Scientist: Our target, a MerR-family transcriptional regulator from Limosilactobacillus, presents oily helices, scattered charges and an exposed strand. How does an 85-residue minibinder cover the grease while satisfying the polar groups?

The target sequence is MILIISTQKFGGKAMSSMVNELRRVFFDDRLLITLSELCEASEVSPSQIRYWEKKGYIHSRQNQKNQSHKYTLRTLATVAGIKFYLDQGFTLATAFQKQNQQRDLHQSVKTFMMKRIHDVQEKSNQVEIDLGVVANAPGKRVVAIVDQDGETQLVLREQQN

The starting binder is GRERVILRVRIRIRGGKPFLRVLLRVFRRYFADKGTRVRVRERPVDDDDDDEEEIRIKAEGDADDVFLFLFLLLFFYFSYLLRRQ

Colleague: Its first strand pairs with the target's, while helices 1 and 2 lie against the target's helices. The structures here are computed, so every effect on binding is a prediction.

Scientist: Are F67->M and L72->E likely to strengthen binding?

Colleague: No, probably neutral. Both sit in helix 2. Position 67 trades target F10 and M18 for M15, and 72 trades target L22 and V25 for F26. Contacts mostly relocate, and the start remains the working design.

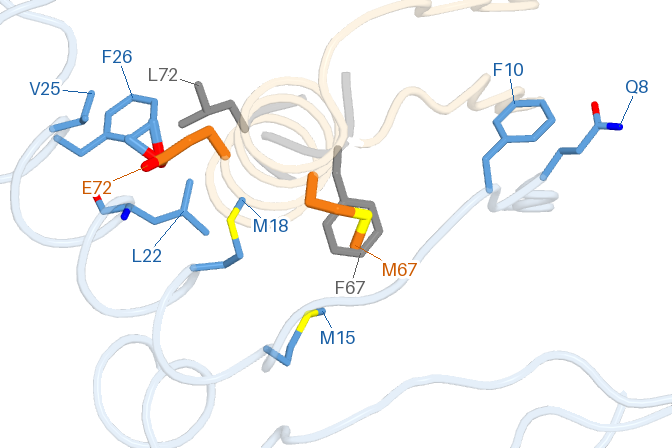
F67->M and L72->E near target M15, M18, L22 and F26, with old side chains gray, new ones orange and target residues blue. Only one of the repeated predictions is pictured each time, with dashes for its possible hydrogen bonds; some don't hold up in repeat predictions, and the text doesn't count them.

Scientist: Which way do F19->Y, Y30->E, D33->R and D51->E shift affinity?

Colleague: Upward; it likely rises. In helix 1, Y19 keeps target L76 and adds A41, while E30 keeps target L31 but loses R30. Neither R33 nor the loop's E51 makes lasting contact. Tyrosine's reach may help, though no replacement is isolated. All four enter the working design.

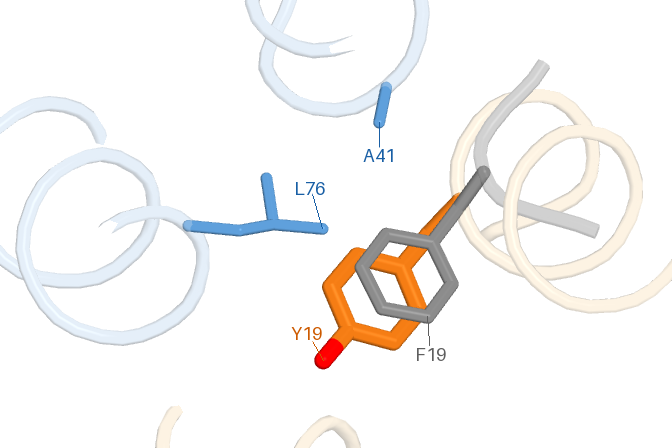
F19->Y beside target A41 and L76.

Scientist: Are Y19->W and L72->M tolerated without loss of affinity?

Colleague: No, affinity is predicted to fall. The bulkier W19 exchanges target A41 for A77, and M72 keeps target V25 but leaves L22 and F26 for L31. Both remain hydrophobic, so shape may be the problem. Neither is kept.

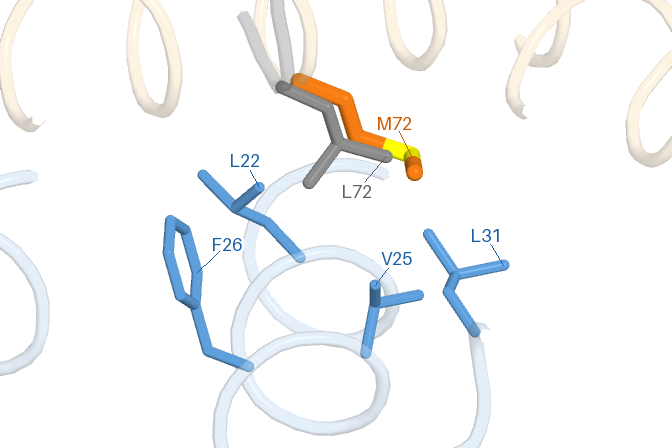
L72->M among target L22, V25, F26 and L31.

Scientist: Should L7->K and A63->Y strengthen binding?

Colleague: No, probably neutral. The strand's L7 only brushed the target, whereas K7 hydrogen-bonds to the backbone of target Q8 and leans on F10. Y63, in helix 2, grazes that F10. The added contacts bring no evident gain, and the working design stands.

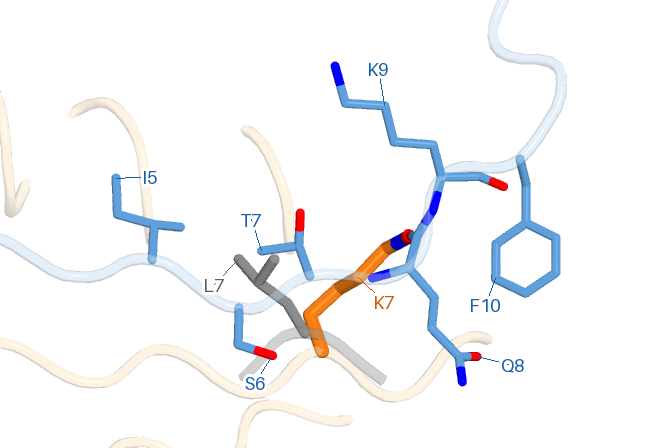
L7->K near target Q8 and F10.

Scientist: Predict the direction for F76->D with L82->R.

Colleague: Neither direction; affinity is likely unchanged. In helix 2, position 76 gives up target V25, F26 and L73 for a salt bridge with K110, but approaches the like-charged D28. R82 loses leucine's contact with target V109. Gains and losses may cancel, and neither replacement stays.

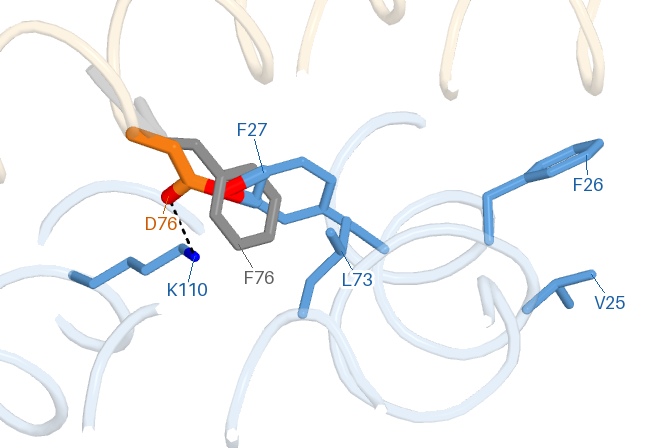
F76->D with target V25, F26, L73 and K110.

Scientist: Can the binder take A63->Y and F75->V without losing affinity?

Colleague: Yes, with predicted affinity unchanged. Y63 reaches target K13, where alanine touched nothing. The smaller V75, in helix 2, leaves target F26, K110 and M113 for M114. New contacts perhaps offset the lost ring. We keep the working design.

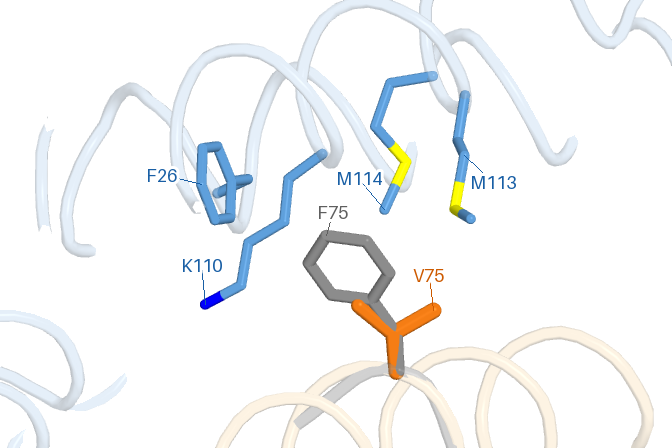
F75->V among target F26, K110, M113 and M114.

Scientist: Are Y19->M and R29->H likely to tighten binding?

Colleague: No, they probably weaken it. M19 still meets target A41 and L76. But in helix 1, H29 loses arginine's salt bridge to target E37 and its hydrogen bond to the L32 backbone. Histidine is shorter and mostly uncharged, making it the likelier cause. Both are dropped.

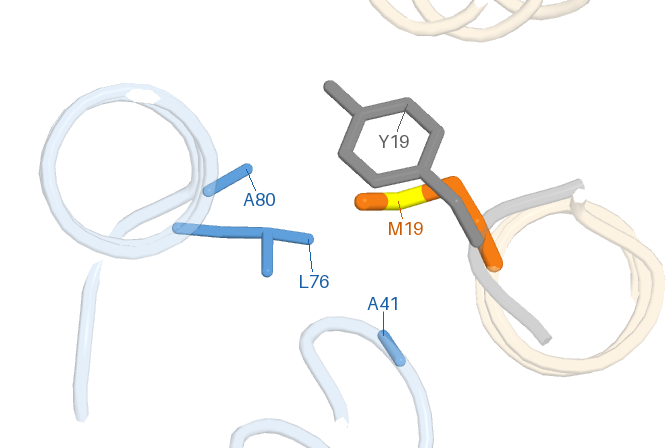
Y19->M near target A41, L76 and A80.

Scientist: Where do V22->T and R25->K move affinity?

Colleague: Downward; it likely drops. In helix 1, T22 retains target E37 and A41 but loses E40, and K25 no longer makes arginine's salt bridge to E40. Keeping the charge apparently doesn't preserve the geometry. Neither carries forward.

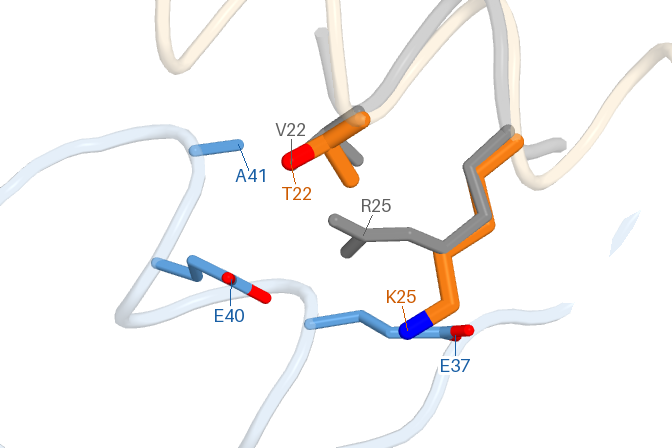
V22->T and R25->K facing target E37, E40 and A41.

Scientist: Are I11->T, E30->N, F78->Y and R84->E tolerated?

Colleague: No, the prediction is a loss of affinity. The strand's T11 loosens its hold on target M1, while N30 keeps L31. In helix 2, E84 loses target F84, and the previously idle position 78 gains F26 and L73. The whole binder shifts, so blame is hard to assign. The variant is set aside.

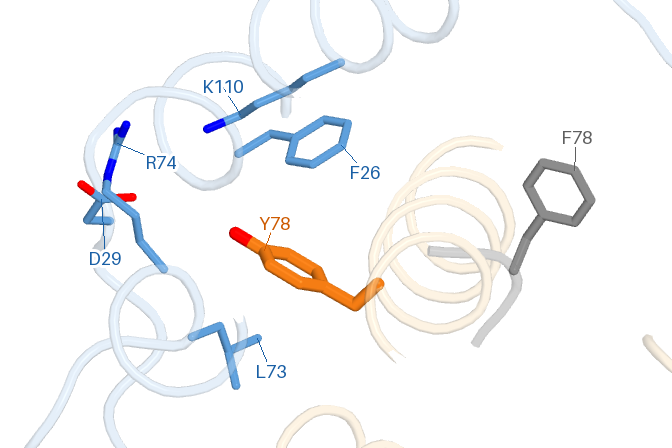
F78->Y near target F26 and L73, with the old binder laid onto the new pose.

Scientist: Are D64->E and D65->Y likely to strengthen binding?

Colleague: Yes, likely. Early in helix 2, D64 formed a salt bridge with target K13. The longer E64 instead rests against A14 and S17, hydrogen-bonding to S17 and the M18 backbone. Y65 skims target E21, where aspartate made no lasting contact. Removing an acid near that glutamate may also help. Both join the working design.

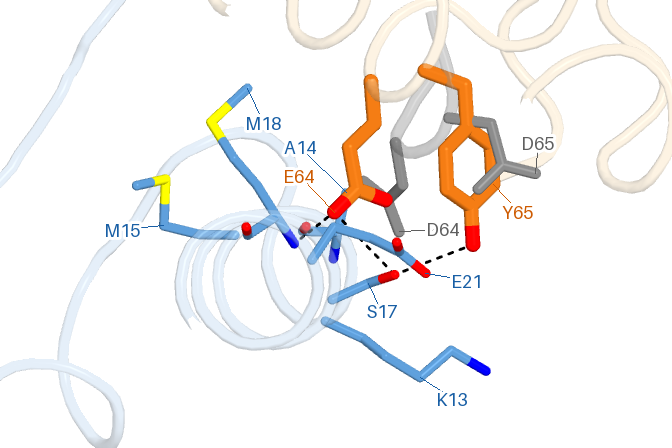
D64->E and D65->Y near target K13, S17, M18 and E21.

Scientist: Predict the shift from Y19->R, F71->W, F75->L and R84->A.

Colleague: Downward; affinity likely falls. R19 loses target L76, and A84 scarcely reaches target F84. In helix 2, W71 trades target F26 and M113 for I117 and V120, while L75 trades V109 for L22. Thinner hydrophobic cover around L76 and F84 could contribute. None is retained.

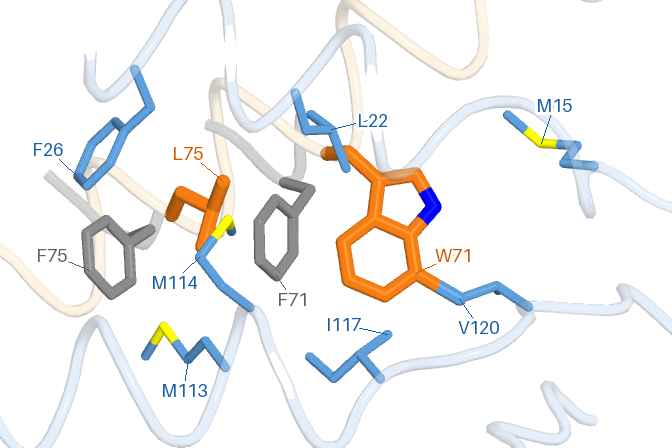
F71->W and F75->L among target L22, F26, M113 and I117.

Scientist: Does affinity survive R29->H with F75->M?

Colleague: No, a large loss is predicted. H29 again lacks the bridge to target E37, while M75 keeps target F26 and M113 and swaps V109 for K110. The bridge is the recurring suspect, though these contacts don't explain so steep a fall. The working design stays.

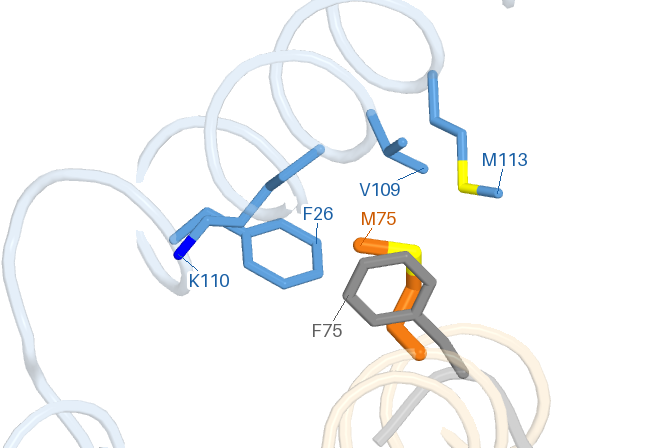
F75->M with target F26, V109, K110 and M113.

Scientist: Would V22->E, F27->L, F75->Q and R83->K strengthen binding?

Colleague: No, they probably weaken it greatly. No reliable arrangement emerges, so only the old contacts guide us. V22 lay against target E37 and E40, which should repel a glutamate. Helix 1's F27 covered target L31 and L73, F75 covered a greasy patch ill-suited to glutamine, and helix 2's R83 hydrogen-bonded to the target's A77 backbone. All four are discarded.

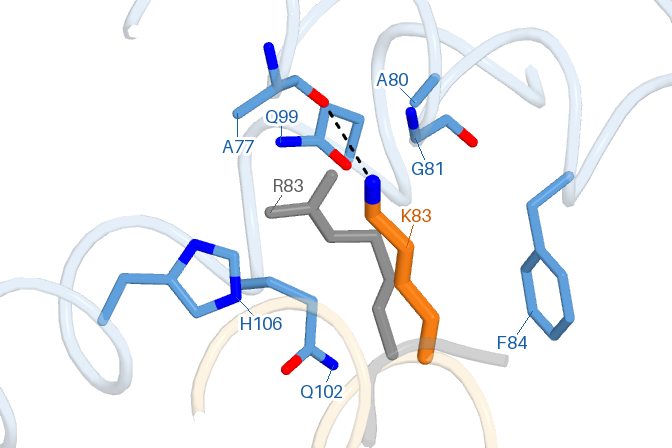
R83->K near target A77, Q99 and H106.

Scientist: Which direction does affinity take with Y19->W and R29->H?

Colleague: Downward, and likely by a lot. The model cannot place the binder with confidence. Y19 had met target A41 and L76, and R29 had bridged to E37, so disturbing both may unseat helix 1. Neither is adopted.

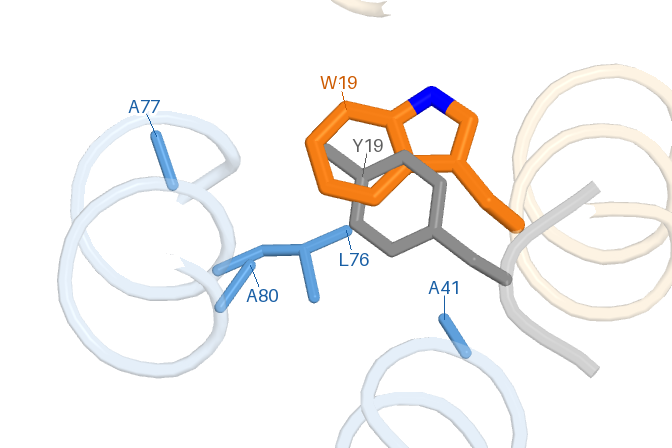
Y19->W beside target A41, L76 and A77.

Scientist: Are E64->M and R83->M tolerated?

Colleague: Yes, with expected affinity unchanged. M64 stays against target S17 and M18 without hydrogen bonds. M83 keeps target H106 but loses the bond to the A77 backbone. Those polar links seem replaceable here, but the working design stays as it is.

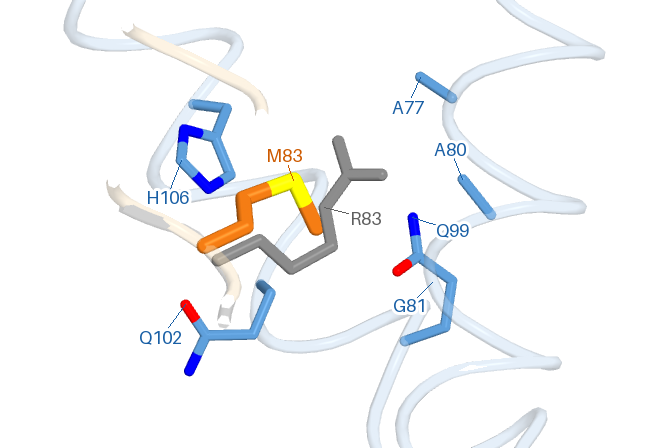
R83->M near target A77 and H106.

Scientist: Are F76->D and S79->A likely to improve binding?

Colleague: Yes, likely. D76 leaves target V25, F26 and L73, forming a salt bridge with K110 and a hydrogen bond with H106. Nearby, A79 only grazes target H106, as serine did. The binder shifts, and its R25 gains a bridge to target E37. F76->D was in a neutral variant earlier, so its value may depend on the surrounding sequence and pose. Both enter the working design.

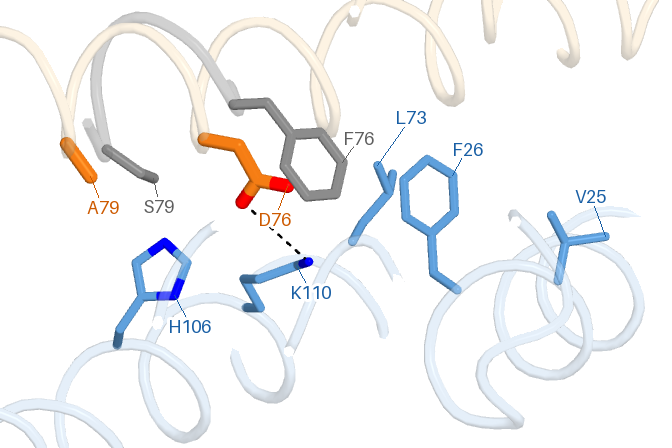
F76->D and S79->A with target F26, H106 and K110.

Scientist: How do F69->V and L72->F shift affinity?

Colleague: Neither way; it is likely unchanged. In helix 2, V69 keeps target F26 but loses L22 and L31. F72 adds target L22 and M113 to F26 and M114. One side chain plausibly makes up for the other's shrinkage. The working design holds.

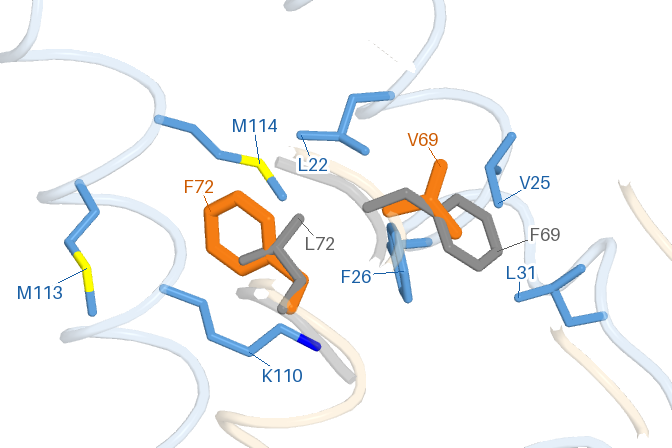
F69->V and L72->F around target L22, F26, L31 and M113.

Scientist: Are I6->F, Y19->M, L72->I and D76->P tolerated?

Colleague: No, predicted affinity drops sharply. The strand's F6 touches target F10 but loses the backbone pairing with Q8. M19 retains target A41 and L76, while I72 moves from F26 and M114 to L31 and L73. P76 loses target H106 and K110, and proline, lacking a backbone NH, may distort the helix. The pose shifts, and none is kept.

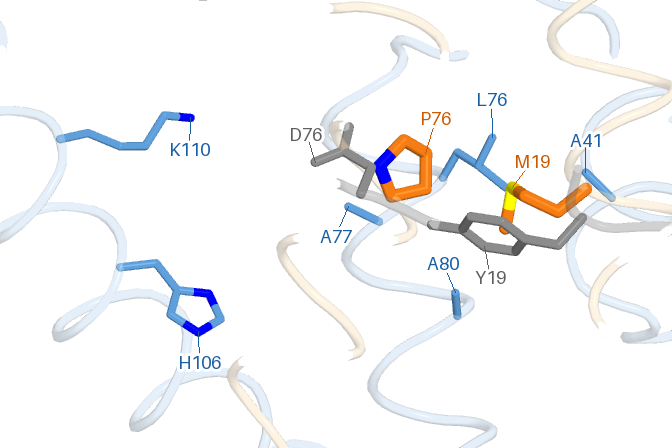
Y19->M and D76->P with target A41, L76, H106 and K110.

Scientist: Which design comes out best overall?

Colleague: The one carrying F19->Y, Y30->E, D33->R, D51->E, D64->E, D65->Y, F76->D and S79->A. It is predicted to bind far better than the start, with a confidently modelled interface.

Its sequence is GRERVILRVRIRIRGGKPYLRVLLRVFRREFARKGTRVRVRERPVDDDDDEEEEIRIKAEGDAEYVFLFLFLLLFDYFAYLLRRQ

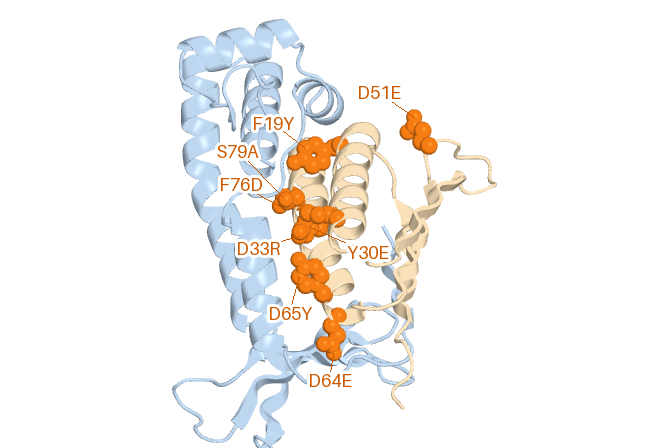
The final complex, with the target pale blue, the binder pale orange and side chains that differ from the start as orange spheres.

Scientist: So what does this target want from a binder?

Colleague: The predictions favor a strand whose positions 6, 8, 10 and 12 pair backbones with target Q8, S6, I4 and I2. On helix 1, they favor tyrosine at 19 against target A41 and L76, valine at 22, and arginines at 25 and 29 facing target E37 and E40.

Helix 2 supplies hydrophobic side chains at 67, 68, 69, 71, 72 and 75 for the surface around target F10, L22, F26 and M113, with some freedom in size. At its margins, the favored design has E64 and Y65 by target M18, and D76 by target H106 and K110.

The predictions argue against histidine at 29, polar residues at 22, replacing Y19 and proline at 76. Those replacements always came with others, so each warning is an inference.